Biochemist: Which surface of the target, a carboxypeptidase regulatory-like domain-containing protein from a Lentimicrobiaceae bacterium, does this antibody Fv cover?

The target sequence is: MRKLRTFALSLIMLSFVSCNPIEYDMFGTIEGTVLDYGTNKPLEYVSVQLSPGGKNMTTSYDGKFIFEELDANQYSLTVQKNDYETNMKTVNVIASETSSVTITMKKKNY

The starting heavy and light chains are: VH: QVQLKQSDAELVKPGASVKISCKASGYTLTRSYLHWVKQKPEQGLDWIGYIYPSVGVTKYNEKFKDKVTLTADKSSSTASMHLNSLTSEDSAVYFCKRQDDDQDYWGQGTTLTVSS VL: DILMTQSHKFMSTSVGDRVSITCKASQDIYNPLAWYQQKPGRSPKVLIYSATNRHTGVPDRFTGSGSGTDFTLTISNVQSEDLTDYFCQQHLDPRLTFGVGTKLELK

A model of the two together, with the target as the first chain:
Amino acid sequence: MRKLRTFALSLIMLSFVSCNPIEYDMFGTIEGTVLDYGTNKPLEYVSVQLSPGGKNMTTSYDGKFIFEELDANQYSLTVQKNDYETNMKTVNVIASETSSVTITMKKKNY
Amino acid sequence: QVQLKQSDAELVKPGASVKISCKASGYTLTRSYLHWVKQKPEQGLDWIGYIYPSVGVTKYNEKFKDKVTLTADKSSSTASMHLNSLTSEDSAVYFCKRQDDDQDYWGQGTTLTVSS
Amino acid sequence: DILMTQSHKFMSTSVGDRVSITCKASQDIYNPLAWYQQKPGRSPKVLIYSATNRHTGVPDRFTGSGSGTDFTLTISNVQSEDLTDYFCQQHLDPRLTFGVGTKLELK
Repeated sequence: MRKLRTFALSLIMLSFVSCNPIEYDMFGTIEGTVLDYGTNKPLEYVSVQLSPGGKNMTTSYDGKFIFEELDANQYSLTVQKNDYETNMKTVNVIASETSSVTITMKKKNY
Repeated sequence: QVQLKQSDAELVKPGASVKISCKASGYTLTRSYLHWVKQKPEQGLDWIGYIYPSVGVTKYNEKFKDKVTLTADKSSSTASMHLNSLTSEDSAVYFCKRQDDDQDYWGQGTTLTVSS
Repeated sequence: DILMTQSHKFMSTSVGDRVSITCKASQDIYNPLAWYQQKPGRSPKVLIYSATNRHTGVPDRFTGSGSGTDFTLTISNVQSEDLTDYFCQQHLDPRLTFGVGTKLELK
């Protein structure tokens, strides 16, 4: 009577720490560009205020801005620049998505 | 995230030129404006100008435009302010600063003394 | 240029008191306004950004208020280390402008 020992199969240690998407870790992003209404050229140094949350940033030389790590929500973007009319835009943020917006600003009349 | 380290204090003679450097760490933040500000003892702060380092675009206060040249070297993350034709009126502490509301950073300041 | 006016160069107070430092803009700047503390020989330290938001690590006794043209930095329960210089700055326009500062002194 022959006794054959079966070799144990290699167990793959499954680590789910880095491979498990969890809803609480999934934030949304807003990115956008601010343009002059009349020229369609990018506007630098525009103050962009995000509400709710109180985040604020200034547009780069190419008129771009970005807000990362946002909870899914409806946000209001208020844009302000000296000699321009203030503008506002509403953006819906969805988890794990980037919401892209374009905002125009008109110069104030003399 | 960004730390701004400025070059050491300078003692120079009238008529000379000087370069004050500002090195950013927390690298890749070339998407922010870098401002330069002058402070004389017991006086207010004067805005000199800004540079946007990624493309080298500058803006100057008219009062400094013939005195100052702003440059940036992206590879070393270093911005520089060159002051020419120094006089005693140029003796001051000079700051570089990043201007973003929640990431407002100042360099430690560079004291310039123009001794006549 | 957008002028920033601090009407008092000096203010006297006592430890434990409440003091308010004012800053006026020459035009409506909405809320791109910062408050700084500066001790002798040091670089400015941001206390308040966007007129009302306390910067990380700033004690609760520092409060910013106002919008538009009239802004206030209030220090409640003044501590001895608070007896130094304070100034405002606007950045609605990239040509930054600063208040001349208010030095807080012991009464």

Structural biologist: It covers several strands and their adjoining loops. Numbering sequentially along each chain, the heavy chain meets target E44, Y45 and Y61, while the light chain reaches Q49 and Q80 to N82. All structures and binding effects here are computed, not measured.

Biochemist: Heavy Y50 hydrogen-bonds to target E44, and light R95 grazes N82. Is heavy Y50F + light R95D likely to strengthen binding?

Structural biologist: No, it probably weakens it. The mutant has no reliable pose. Losing the tyrosine hydroxyl could matter, but so could reversing the charge.

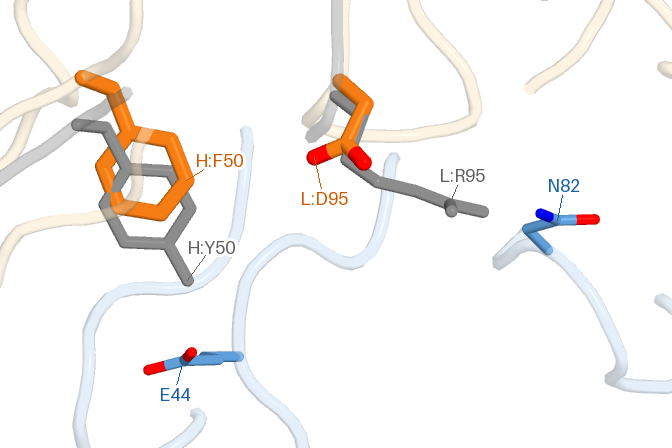
Heavy Y50F + light R95D near target E44 and N82, with old side chains gray, new ones orange and target residues blue. In every panel, a dashed line is a polar contact in that particular model; the text follows the consensus of the predictions, so the two can differ.

Biochemist: Heavy V55 rests against target Y61, while heavy V57 makes no lasting contact. Is heavy V55Y + heavy V57L a neutral change?

Structural biologist: No, it is predicted to be very detrimental. The binding geometry becomes uncertain. Two larger side chains may crowd the loop near Y61.

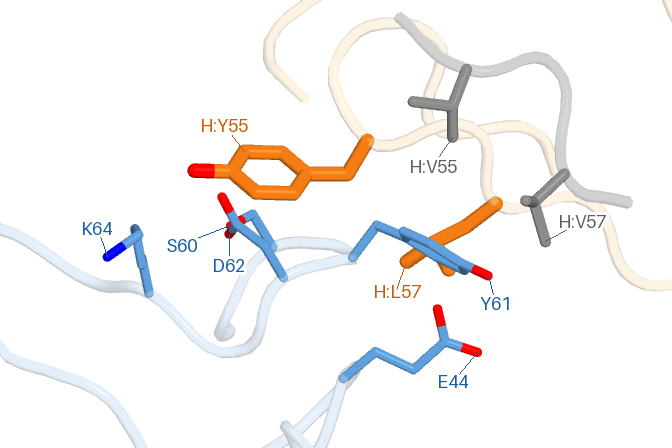
Heavy V55Y + heavy V57L, laid onto the earlier pose near target S60, Y61 and D62.

Biochemist: Heavy R31 only brushes target I66, and heavy V57 has no regular partner. Can heavy R31T + heavy V57I be expected to out-bind the current lead?

Structural biologist: No, it falls short in the prediction. Heavy I57 reaches Y61, while T31 makes no consistent contact. Removing a positive charge near an acidic stretch of the target may outweigh the added packing.

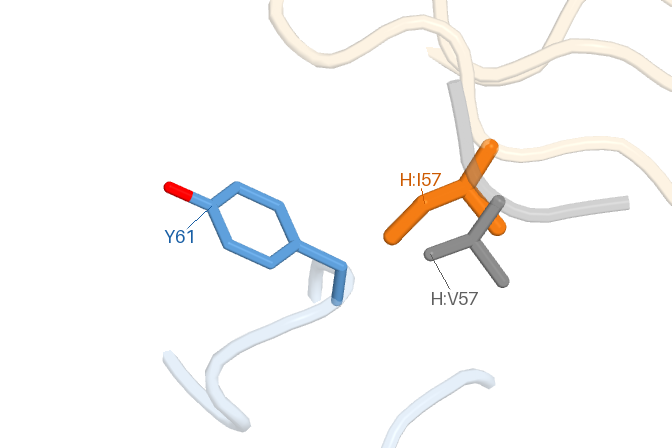
Heavy V57I beside target Y61.

Biochemist: Light L92 lies against target Q80, K81 and N82. Does light L92V loosen the modelled hold?

Structural biologist: Yes, the predicted hold is greatly reduced, and the pose is unreliable. Valine is shorter and branches closer to the backbone, so it probably cannot cover those residues as leucine does.

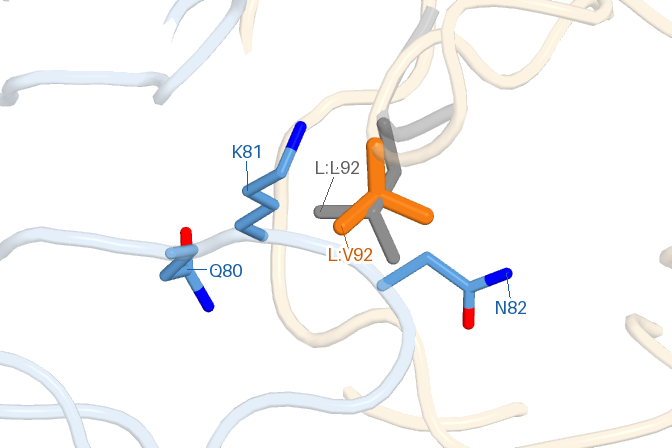
Light L92V beside target Q80, K81 and N82.

Biochemist: Light N53 hydrogen-bonds to the target's G54 backbone, and light L92 covers Q80 to N82. Is light N53A + light L92K predicted to bind more tightly, and so worth synthesizing?

Structural biologist: No, it is predicted to bind far worse. No dependable pose emerges. Alanine cannot make that side-chain bond, and lysine would bring positive charge near target K81. Either could hurt.

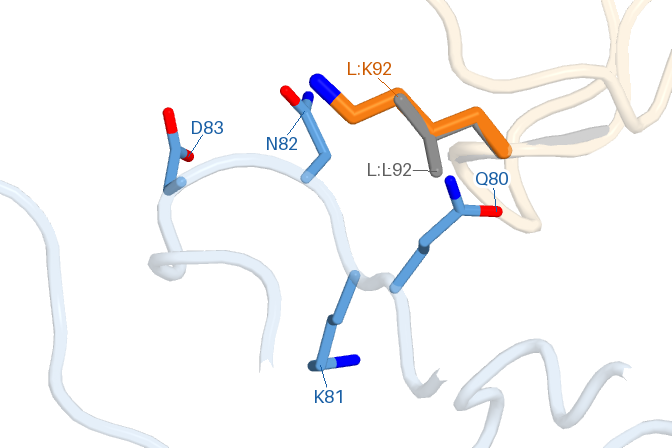
Light L92K, laid onto the earlier pose near target Q80, K81 and N82.

Biochemist: Light Q27 hydrogen-bonds to target N82, and light Y30 leans on Q80. Is light Q27I + light Y30S likely to strengthen binding?

Structural biologist: No, it probably weakens it. The new contacts are uncertain, but the mutant gives up both a hydrogen-bonding amide and a broad aromatic surface.

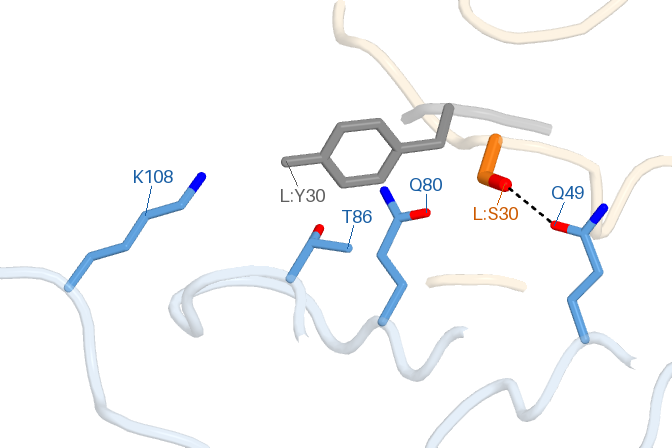
Light Y30S near target Q49, Q80, T86 and K108.

Biochemist: Heavy Y52 sits against target S60 and Y61, and light Y30 against Q80. Is heavy Y52F + light Y30P neutral?

Structural biologist: No, it is computed to be highly detrimental, with no trustworthy pose. Proline removes an aromatic ring and constrains the backbone, though this pair alone cannot assign the blame.

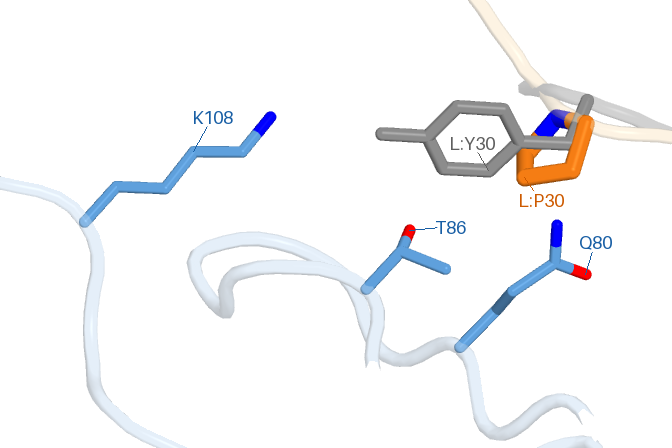
Light Y30P, laid onto the earlier pose near target Q80, T86 and K108.

Biochemist: Heavy D100 just skims target T58. Can heavy D100G be expected to out-bind the current lead?

Structural biologist: No, the prediction is roughly a tie. Glycine makes no sustained contact, and the aspartate apparently contributes little in this setting. The starting design remains the current lead.

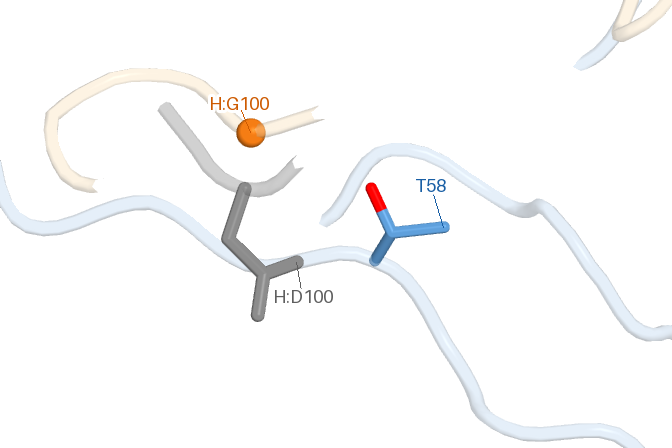
Heavy D100G beside target T58.

Biochemist: Light P32 makes only glancing contact with target S47 and Q80. Does light P32L reduce the predicted hold?

Structural biologist: No, the modelled hold becomes firmer, and this mutant is now the current lead. Leucine settles against S47, probably filling space that proline leaves open. The gain comes despite losses elsewhere, including the bond from heavy Y33 to E44.

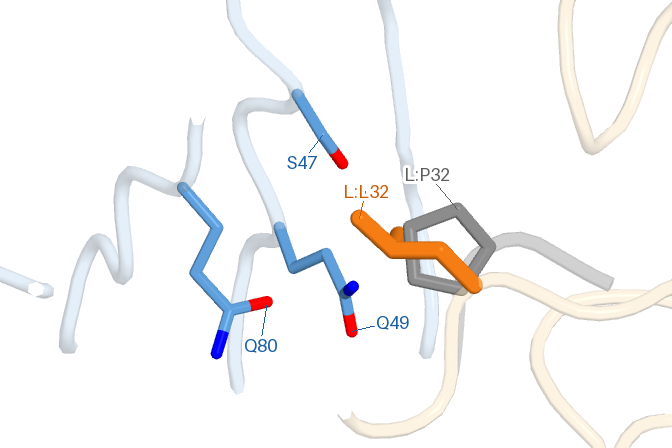
Light P32L near target S47, Q49 and Q80.

Biochemist: Heavy Y52 still touches target S60 and Y61. Going by predicted affinity, is heavy Y52F alone worth synthesizing?

Structural biologist: Probably not; predicted binding looks unchanged, so it is not kept. Phenylalanine retains both contacts, and heavy Y33 regains its bond to E44. The hydroxyl seems dispensable, which casts suspicion on light Y30P in the earlier pair, although the background differs.

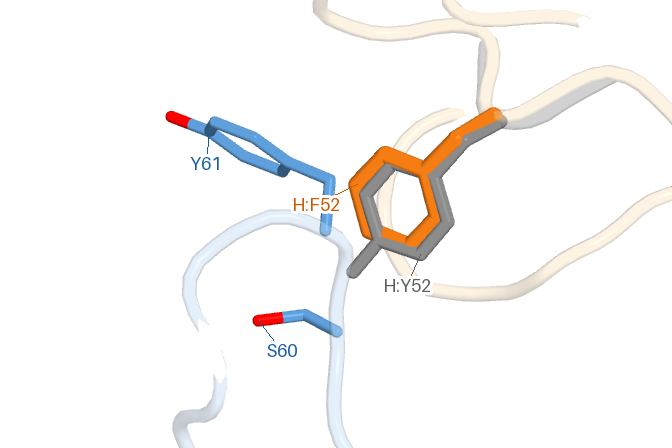
Heavy Y52F beside target S60 and Y61.

Biochemist: Light P94 rests on target Y45. Is light P94D likely to strengthen binding?

Structural biologist: Yes, likely, and it joins the current lead. Aspartate also lies against Y45, so the local contact does not explain the gain. Elsewhere, heavy Y33 bonds to E44 while releasing other contacts, light N53 bonds to the G54 backbone, and light L92 meets Q80 again. Removing proline may let the interface settle differently.

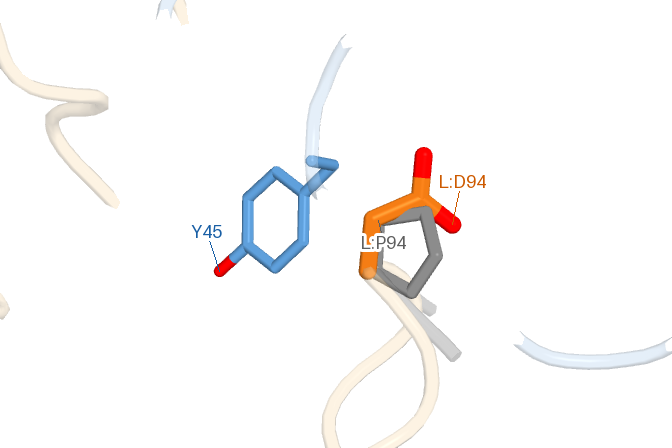
Light P94D beside target Y45.

Biochemist: Light L32 sits against target S47. Is light L32Q a neutral change?

Structural biologist: No, it is predicted to be detrimental. Glutamine hydrogen-bonds to S47 and Q80, but light N53 loses its bond to G54. The new bonds may not repay the cost of stripping water from an amide, so nonpolar filling seems to suit this spot better.

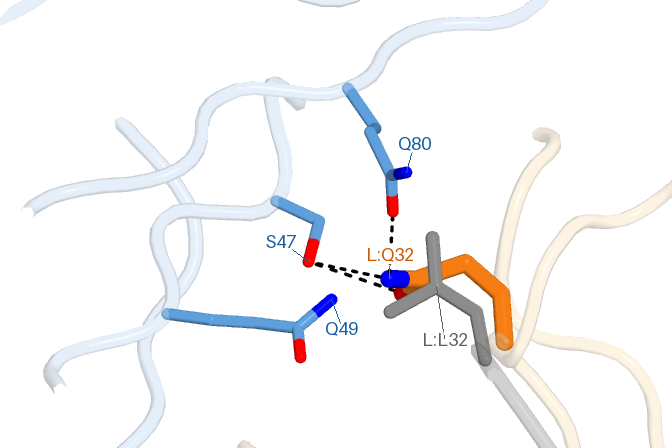
Light L32Q near target S47, Q49 and Q80.

Biochemist: Heavy V55 touches target Y61, and heavy D101 now lies against M57. Can heavy V55T + heavy D101G be expected to out-bind the current lead?

Structural biologist: Yes, it is predicted to, and both mutations are carried forward. Threonine, similar in shape to valine, keeps the Y61 contact, while the backbone of heavy G101 hydrogen-bonds to T58. Glycine may let the loop approach more closely, but neither mutation is tested alone.

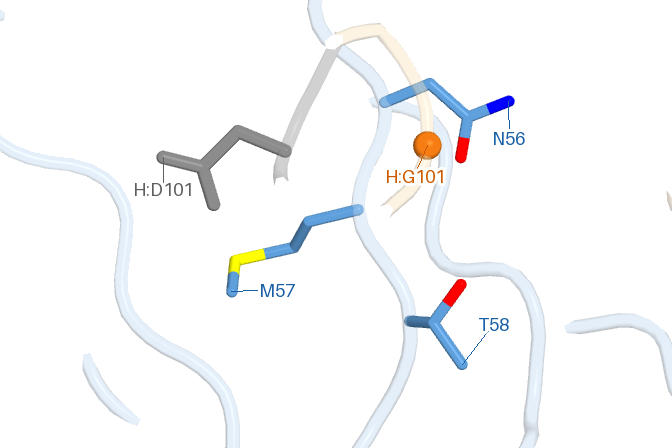
Heavy D101G near target N56, M57 and T58, with the old binder laid onto the new pose.

Biochemist: In this background, heavy Y52 again meets target S60 and Y61. Does heavy Y52F reduce the modelled hold here?

Structural biologist: No, the computed hold is essentially unaffected, and tyrosine stays. Both contacts persist, again suggesting that the ring does the work.

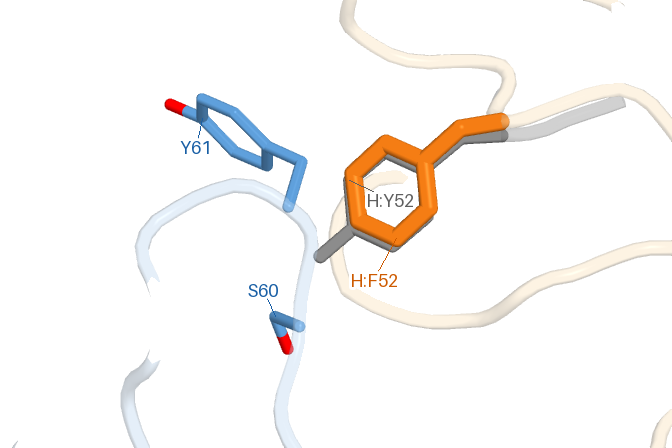
Heavy Y52F next to target S60 and Y61.

Biochemist: Light L92 spans target Q80 to N82, and light D94 touches Y45. Does its predicted affinity make light L92D + light D94E worth synthesizing?

Structural biologist: No, it is expected to bind much worse. Light D92 hydrogen-bonds to Q80 but gives up leucine's packing. Light E94 keeps the Y45 contact while bringing its negative charge close to target E44, and several heavy-chain contacts disappear. Both lost packing and repulsion may contribute.

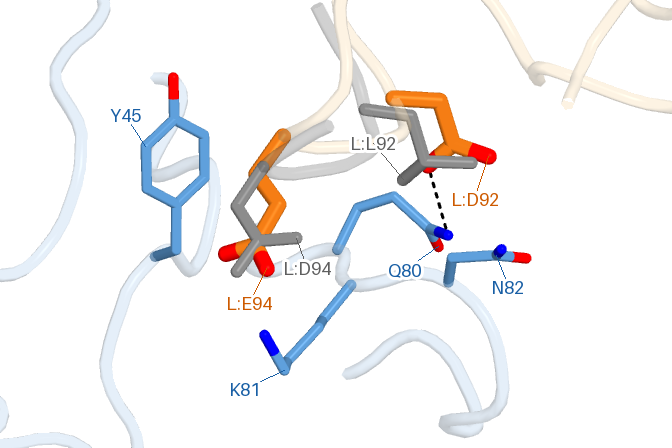
Light L92D + light D94E near target Y45, Q80, K81 and N82.

Biochemist: Heavy D100 now hydrogen-bonds to the target's T58 backbone, while light Y30 touches Q80 and bonds to K108. Is heavy D100I + light Y30W likely to strengthen binding?

Structural biologist: No, it probably weakens it. Isoleucine lies against M57, and tryptophan against Q80 and T86. Both hydrogen bonds are gone, and the added packing apparently fails to compensate.

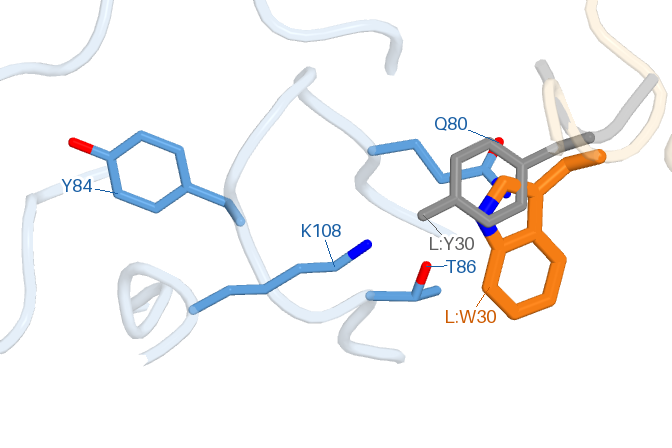
Light Y30W near target Q80, Y84, T86 and K108.

Biochemist: Which design comes out best overall?

Structural biologist: The one carrying light P32L + light P94D + heavy V55T + heavy D101G. It is predicted to bind far better than the start, with a confidently modelled interface.

Its sequences are: VH: QVQLKQSDAELVKPGASVKISCKASGYTLTRSYLHWVKQKPEQGLDWIGYIYPSTGVTKYNEKFKDKVTLTADKSSSTASMHLNSLTSEDSAVYFCKRQDGDQDYWGQGTTLTVSS VL: DILMTQSHKFMSTSVGDRVSITCKASQDIYNLLAWYQQKPGRSPKVLIYSATNRHTGVPDRFTGSGSGTDFTLTISNVQSEDLTDYFCQQHLDDRLTFGVGTKLELK

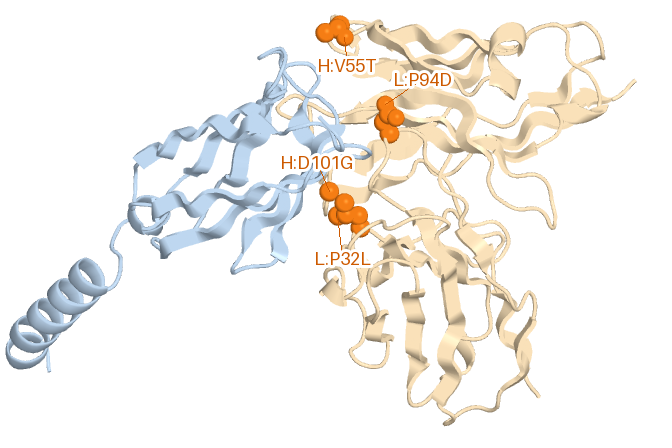
The final complex, with the target pale blue, the binder pale orange and side chains that differ from the start as orange spheres.

Biochemist: So what does this target want from a binder?

Structural biologist: The predictions favor leucine at light 32 against S47 and at light 92 across Q80 to N82, plus a short aspartate at light 94 beside Y45. Around Y61, they favor an aromatic ring at heavy 52 and a compact residue at heavy 55. Glycine at heavy 101, judged together with threonine at 55, suits the backbone contact with T58.

The best model also has a polar network worth preserving. Heavy Y33 and H35 bond to E44 and Y45, heavy R31 forms a salt bridge with D62, and heavy D100 and D102 engage T58 and N56. Light Q27, Y30, N31 and N53 bond to N82, K108, Q49 and the G54 backbone, respectively.

The predictions argue against shortening light L92 or putting glutamine at light 32. Less certainly, since the evidence comes from paired mutations, they discourage charge at light 92, a longer acid near E44, added bulk at heavy 55 and 57, and replacing light Y30.